Engineer: How does a binder grip a site where a small nonpolar patch is ringed by flexible, positively charged lysines and arginines? The target is the CID domain of Arabidopsis thaliana HUA2-LIKE 2.

Target sequence: DVQSTRESYEDALCSLVRTKESIGRATCLAMDLMKFGVSAKAMEILAHTLESESNLKRRVDLFFLVDSIAQCSKGLKGDTGCVYLSAIQVILPRLLAAAVPAGATTQENRKQCLKVLKLWLERRILPESIVRHHIRELDSHS

Starting 82-residue minibinder: SESKKKAQEVVKKLKALQDQYLTADDDEAKKKSLQNQIIALVDDPENKKLLKGYLESTDDIDSIIAFIPIEEIVKAGKEEQQ

Co-folded model of the target and the binder:
Amino acid sequence: DVQSTRESYEDALCSLVRTKESIGRATCLAMDLMKFGVSAKAMEILAHTLESESNLKRRVDLFFLVDSIAQCSKGLKGDTGCVYLSAIQVILPRLLAAAVPAGATTQENRKQCLKVLKLWLERRILPESIVRHHIRELDSHS
Amino acid sequence: SESKKKAQEVVKKLKALQDQYLTADDDEAKKKSLQNQIIALVDDPENKKLLKGYLESTDDIDSIIAFIPIEEIVKAGKEEQQ
Repeated sequence: DVQSTRESYEDALCSLVRTKESIGRATCLAMDLMKFGVSAKAMEILAHTLESESNLKRRVDLFFLVDSIAQCSKGLKGDTGCVYLSAIQVILPRLLAAAVPAGATTQENRKQCLKVLKLWLERRILPESIVRHHIRELDSHS
Repeated sequence: SESKKKAQEVVKKLKALQDQYLTADDDEAKKKSLQNQIIALVDDPENKKLLKGYLESTDDIDSIIAFIPIEEIVKAGKEEQQ
């Protein structure tokens, strides 16, 4: 049911690590939540988890989950995955601000998030102008 | 090192096919052809062995994350065959 799936998704986010198995499980749970019609809630939970995370490395891991959800959604037949792509597009400034917080020690976060955005540009995951805007924002740090 | 290089070549081919698949939005015949090519590479017994060893031991995040949507493409194509 939707309640147990949401709880499993929250658990997967809490224990997320940089492995195919961990990110893949969380992605599958996100896709299940989309089938239940609660994709907006799933993205809010992810954004909140990312914003609440104190460990810079785990913030990147959570952004890699955003990438996994986006790319799997893009690969779905027809416009099935557009609900997640639209949601990510809307909250992307929030997601990036959380993944690459202000400070002198966030260069690795910036590097990894730029790599993801450049891949999104190549693969047309989101509209080109939106992705290029965020690439410029991350590149213009000083 | 030899197996790592061979695995990296297979991953590179899969990523190139995946890129074409994701950017062929409304060309369903092209997507089906690319999907079949991806399945053939993933199902090759030598490639299965190389990929399993590589993905379990690598710290190449780009390849690890790329494989999640590749596996979804393979799964979808096999379900259509049934």

Analyst: Binder helix 4 covers the patch around target Ile23 and Phe64, while helix 1 lies against target Lys74, Gly75, Arg123 and Arg124. All structures and binding effects here are computed predictions, not measurements.

Engineer: What do the binder mutations Tyr21Phe, Ala29Glu and Ile61Pro do together?

Analyst: Tyr21 rests on target Gly75, Ile61 meets target Arg18 and Phe64, and Ala29 has no lasting contact. The mutant is predicted to be harmful, so the starting design stays. Pro61 keeps only target Phe64, Phe21 just grazes the glycine, and packing around target Lys20 shifts. Thinner packing may be responsible, but no single mutation can be blamed.

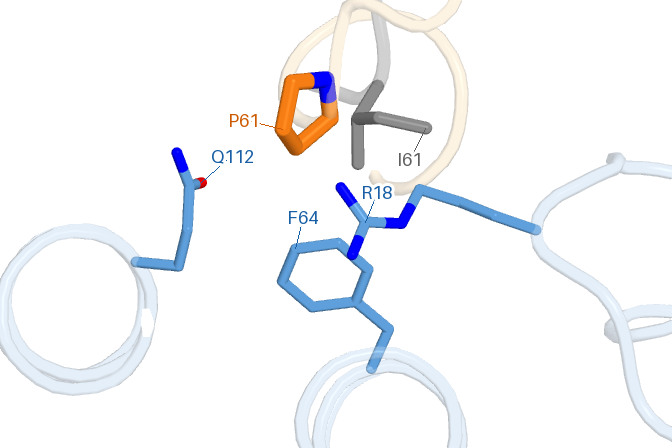
Ile61Pro near target Arg18 and Phe64, with the old side chain gray, the new one orange and target residues blue. The close-ups each come from a single predicted structure, whose polar contacts are dashed; only those that persist from model to model count as bonds in the text.

Engineer: And Ile64Gln?

Analyst: Ile64 lies against target Thr19 and Lys20. The change is computed to be favorable and gives the best design so far, which becomes the base for further mutation. Gln64 only brushes that lysine, so contacts don't explain the gain. Perhaps this polar rim prefers a polar neighbor.

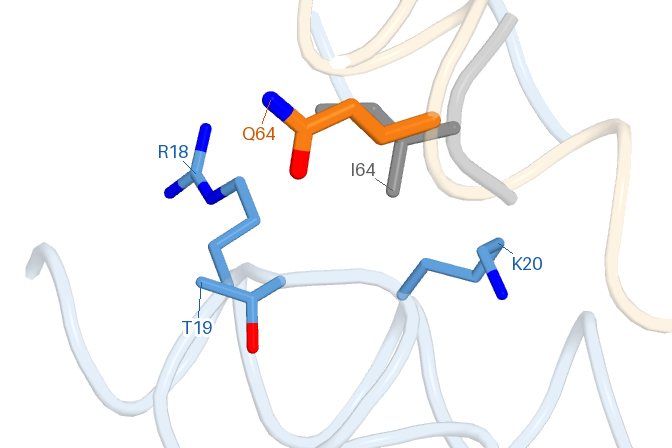
Ile64Gln beside target Arg18, Thr19 and Lys20.

Engineer: What about Asp25Gln, in the loop after helix 1?

Analyst: Asp25 forms salt bridges with target Lys74 and Arg124. Replacing it is expected to hurt. Gln25 merely leans on the lysine, and binder Thr23 loses its backbone hydrogen bond to the arginine. The negative charge probably anchors this loop.

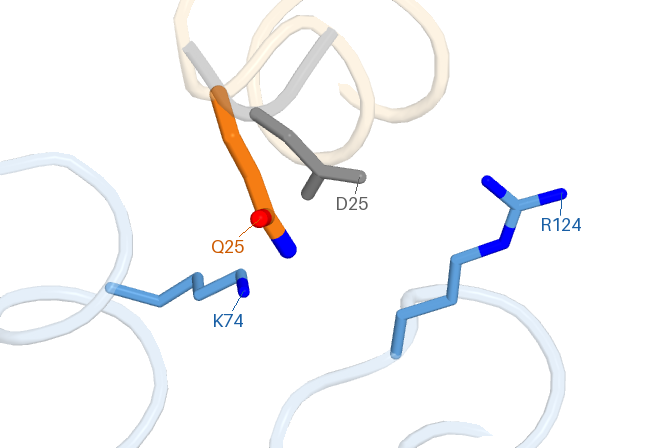
Asp25Gln with target Lys74 and Arg124.

Engineer: How do Asp19His, Leu22Trp and Ile61Glu fare?

Analyst: Asp19 pairs with target Arg123, Leu22 touches target Lys74 and Arg123, and Ile61 touches target Arg18. This mutant is expected to be a weaker binder. Trp22 additionally reaches target Gln71 and Glu61 moves to target Thr19, but His19 lacks the salt bridge and binder Gln18 lets go of target Arg123. A looser hold on that arginine may be the cost.

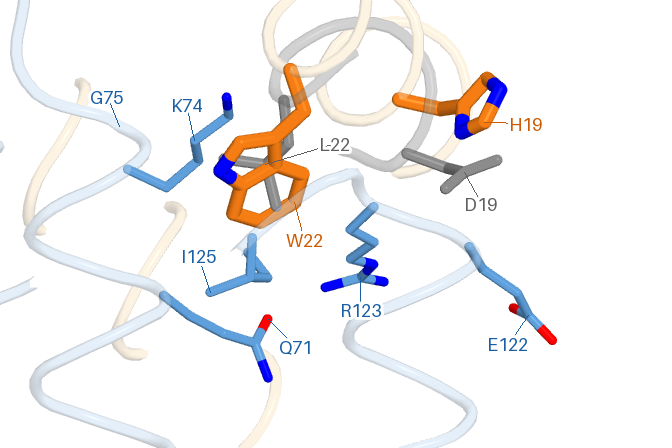
Leu22Trp and Asp19His among target Gln71, Lys74, Glu122 and Arg123.

Engineer: What happens with Asp25Tyr?

Analyst: The aspartate bridges target Lys74 and Arg124, and the swap is computed to be unfavorable. Tyr25 hardly reaches the lysine, and binder Thr23 again loses its backbone hydrogen bond. With an amide and a ring both falling short, charge looks like the missing ingredient.

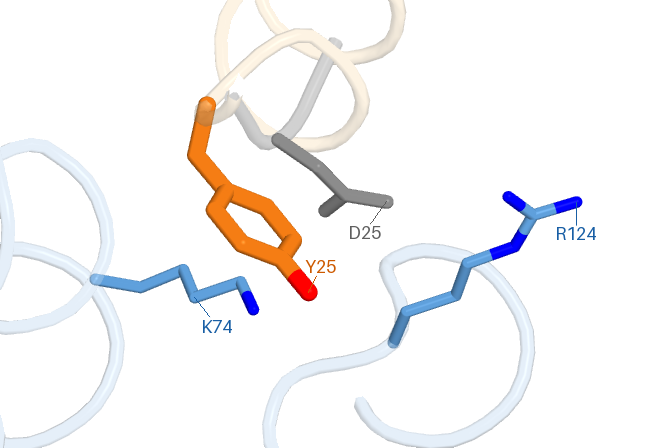
Asp25Tyr with target Lys74 and Arg124.

Engineer: And Asp19Trp, Lys31Ile and Asp62Gln?

Analyst: Asp19 and Asp62 pair with target Arg123 and Lys115 respectively, while Lys31, on helix 2, skims target Lys74 through Leu76. The set is predicted to be harmful. Trp19 lies on target Arg123 and Arg124, Ile31 on target Lys77, and Gln62 on target Lys115 and Val116. The added packing may not repay the lost salt bridges, though the individual effects are unresolved.

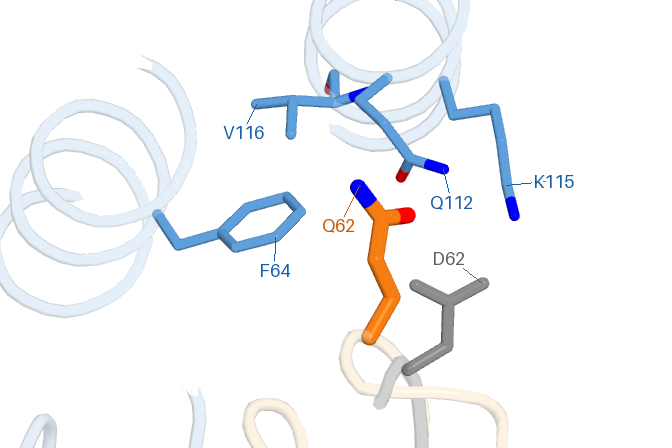
Asp62Gln near target Phe64, Lys115 and Val116.

Engineer: What of Thr23Val, Gln64Ile and Glu80Ala?

Analyst: Thr23 contacts target Arg123 and Arg124, Gln64 grazes target Lys20, and Glu80 pairs with target Lys77. The mutant is expected to be a far weaker binder. Val23 still packs but lacks the backbone hydrogen bond, Ile64 makes little contact, and Ala80 makes none that lasts. Binder Gln18 and Asp25 also release their arginines, so the damage plausibly comes from several losses.

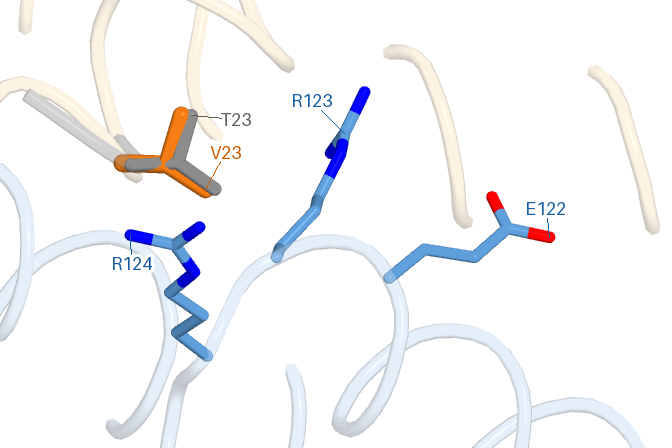
Thr23Val beside target Glu122, Arg123 and Arg124.

Engineer: Suppose Thr23Val and Gln64Ile come with Tyr21Phe instead?

Analyst: Thr23 and Gln64 start as just described, and Tyr21 hydrogen-bonds to the backbone of target Gly75. This combination is expected to hurt. Phe21 has no hydroxyl for that bond, Val23 preserves threonine's contacts, and Ile64 returns to target Thr19 and Lys20. Undoing the favorable Gln64 is a likely contributor.

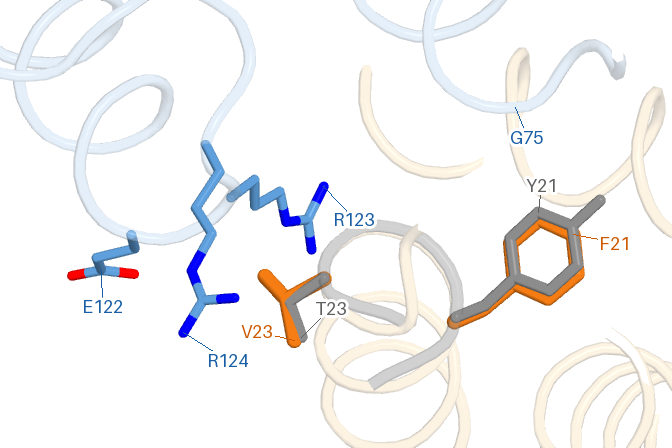
Thr23Val and Tyr21Phe with target Gly75, Arg123 and Arg124.

Engineer: What does Leu22His do alone?

Analyst: Leu22 sits against target Lys74 and Arg123. Histidine there is computed to be unfavorable. It touches the same residues, so the contacts offer no clear explanation. Leucine may better match the nonpolar stems of those long side chains.

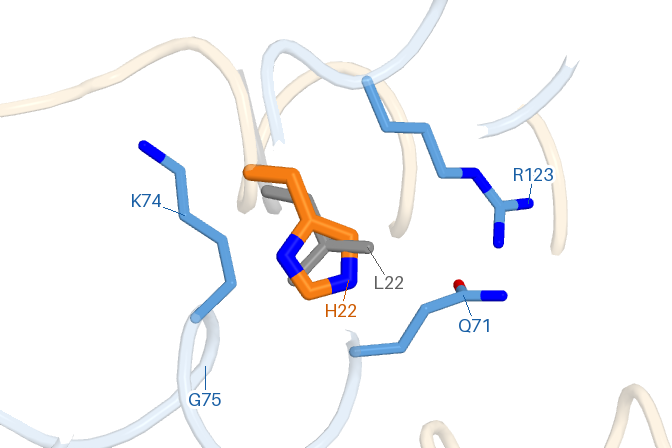
Leu22His near target Lys74 and Arg123.

Engineer: And next door, Thr23Tyr?

Analyst: Thr23 touches target Arg123 and Arg124, with a backbone hydrogen bond to the latter. The mutation is predicted to be harmful. Tyr23 bonds to the backbone of target Glu122 and still touches target Arg124, but gives up the original bond and the other arginine. The ring may be too large to sit as threonine does.

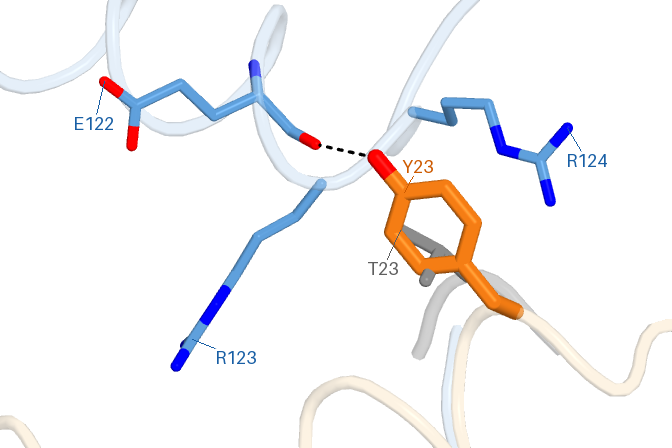
Thr23Tyr with target Glu122, Arg123 and Arg124.

Engineer: How about Gln64Trp, Glu71Trp and Glu80Thr, all on helix 4?

Analyst: Gln64 brushes target Lys20, Glu71 forms a salt bridge with it, and Glu80 pairs with target Lys77. The mutant is computed to be strongly unfavorable. No reliable binding arrangement emerges, so new contacts can't be read. Crowding the target's Lys20 with large rings while removing its charge partner is one possible cause.

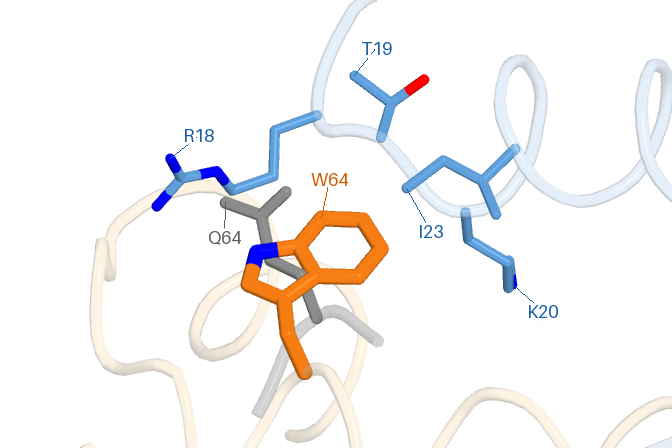
Gln64Trp near target Arg18, Thr19 and Lys20, with the old binder laid onto the new pose.

Engineer: What about Asp19Trp, Ile61Trp and Pro69Gln?

Analyst: Asp19 pairs with target Arg123, Ile61 meets target Arg18, and Pro69 meets target Gln71. Together the mutations are expected to hurt badly. The binder's placement is too uncertain to describe contacts or assign a cause.

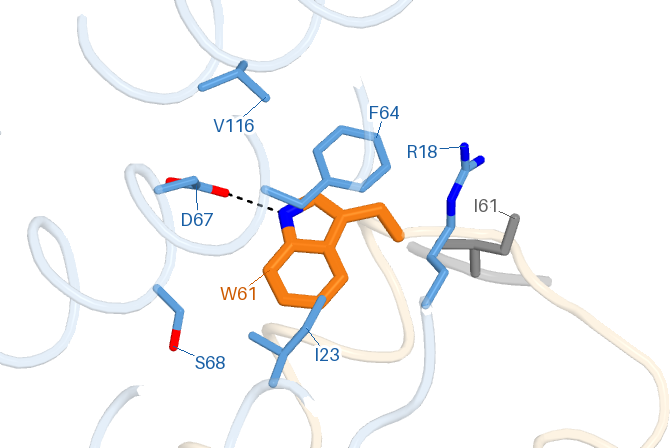
Ile61Trp among target Arg18, Ile23 and Phe64.

Engineer: And Glu80Ala by itself?

Analyst: Glu80 makes a salt bridge with target Lys77. Its removal is predicted to be harmless, though without gain, so it isn't kept. Ala80 has no stable contact. That exposed charge pair is probably worth little, since water competes for both partners.

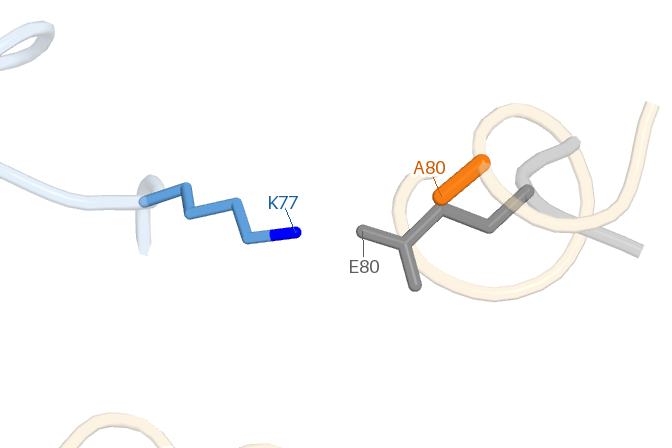
Glu80Ala with target Lys77.

Engineer: What comes of Gln18Phe, Thr23Val and Gln64Glu?

Analyst: Gln18 hydrogen-bonds to target Arg123, Thr23 touches target Arg123 and Arg124, and Gln64 grazes target Lys20. The mutant is computed to be roughly neutral and isn't adopted. Phe18 lies against its arginine without the bond, Val23 retains threonine's contacts, and Glu64 rests on the lysine. Small gains and losses may cancel.

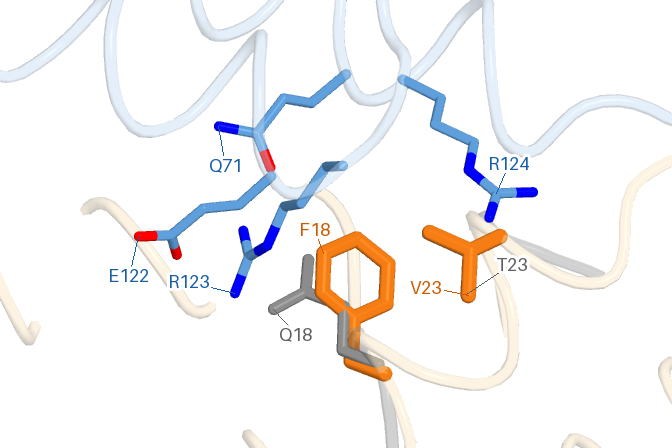
Thr23Val and Gln18Phe near target Gln71, Arg123 and Arg124.

Engineer: What does Asp19Trp do on its own?

Analyst: It removes the salt bridge to target Arg123. The change is predicted to be harmless, but isn't carried forward. Trp19 hydrogen-bonds to the backbone of target Glu122, perhaps offsetting both that loss and binder Gln18's departure from the arginine.

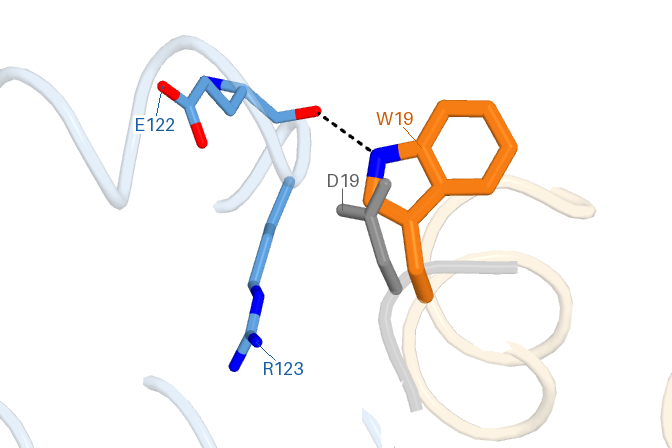
Asp19Trp beside target Glu122 and Arg123.

Engineer: And Ile61Trp on its own?

Analyst: Ile61 touches target Arg18. Binding is expected to stay about the same, so isoleucine remains. Trp61 touches that same arginine, suggesting there is room here. Since Trp19 and Trp61 are each tolerated, their poor showing with Pro69Gln points to that glutamine or to the combination.

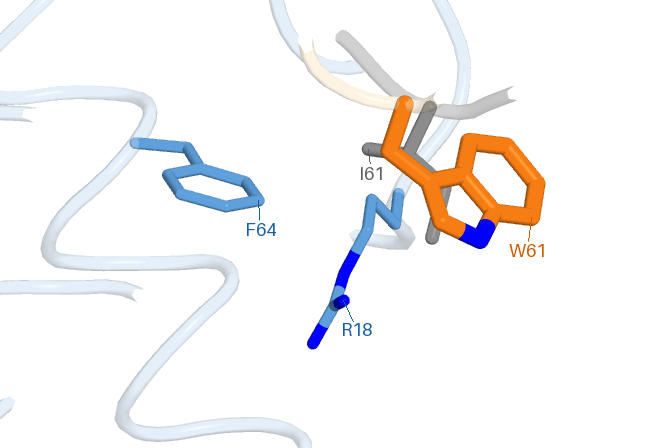
Ile61Trp with target Arg18 and Phe64.

Engineer: How do Ile61Pro, Pro69Ala and Glu72Val fare?

Analyst: These helix 4 positions touch target Arg18, Gln71 and Cys72 respectively. The mutant is expected to be a far stronger binder and becomes the best design so far. Pro61 adds target Phe64, Ala69 and Val72 both meet target Cys72, and binder Gln64 now hydrogen-bonds to the backbone of target Arg18. Proline generally suits a helix's start better than its middle, and valine suits a nonpolar cysteine, so the helix may seat better. The credit belongs to the set.

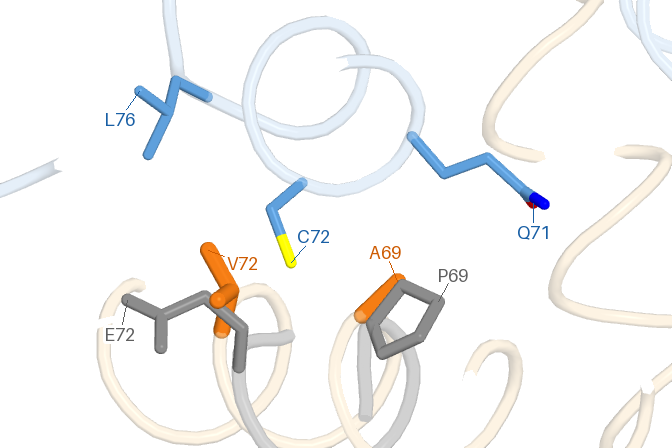
Pro69Ala and Glu72Val near target Gln71, Cys72 and Leu76.

Engineer: From there, what about Asp19Asn, Leu55Gln and Val72His?

Analyst: Asp19 pairs with target Arg123, Leu55 on helix 3 touches target Lys20, and Val72 touches target Cys72. The set is predicted to be harmless, with no gain, and isn't kept. Asn19 loses the salt bridge, while Gln55 and His72 keep the old partners, which suggests some latitude at these positions.

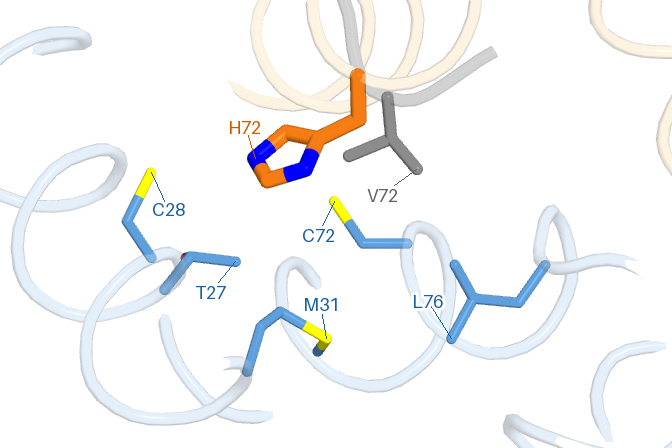
Val72His among target Thr27, Cys72 and Leu76.

Engineer: And Gln18Tyr, Tyr21Phe and Thr23Val?

Analyst: Gln18 hydrogen-bonds to target Arg123, Tyr21 to the backbone of target Gly75, and Thr23, through its backbone, to target Arg124. The mutant is predicted to be slightly helpful and is kept. Tyr18 lies on target Arg123 and bonds to target Gln71, Phe21 still covers the glycine, and Val23 retains the backbone bond. Binder Asp62 gains a salt bridge to target Arg123. The new polar links may narrowly outweigh those lost.

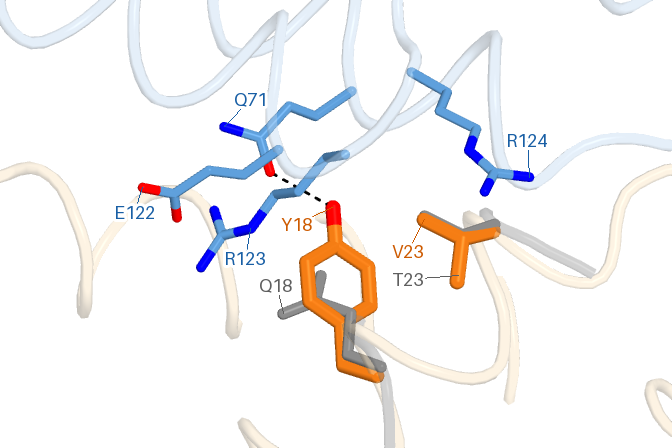
Thr23Val and Gln18Tyr with target Gln71, Arg123 and Arg124.

Engineer: Which design is best overall?

Analyst: That one, carrying Gln18Tyr, Tyr21Phe, Thr23Val, Ile61Pro, Ile64Gln, Pro69Ala and Glu72Val. It is expected to be a far stronger binder than the start, with a confidently modelled interface.

Final sequence: SESKKKAQEVVKKLKALYDQFLVADDDEAKKKSLQNQIIALVDDPENKKLLKGYLESTDDPDSQIAFIAIEVIVKAGKEEQQ

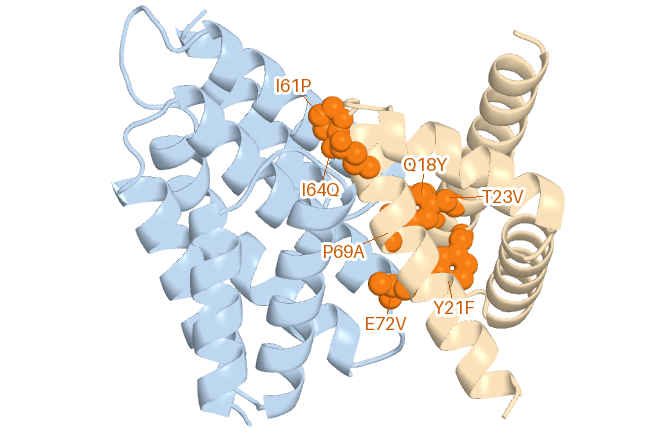
The final complex, with the target pale blue, the binder pale orange and side chains that differ from the start as orange spheres.

Engineer: So what does this target want from a binder?

Analyst: The predictions favor a nonpolar face on helix 4. Binder Ile65 and Ile68, never varied, cover the patch around target Phe64 and Ile23, flanked by Pro61, Ala69 and Val72, which are favored as a group. Binder position 64 does better with polar glutamine than with isoleucine.

Along the basic rim, the predictions favor a negative charge at binder position 25 for target Lys74 and Arg124, leucine at 22, and compact threonine or valine at 23. Tyr18 and Phe21 fit alongside that valine, while the salt bridges from binder Asp19 and Glu80 each appear dispensable. They argue against neutralizing binder Asp25, placing histidine at 22 or tyrosine at 23, and combining several bulky replacements with the loss of charge pairs.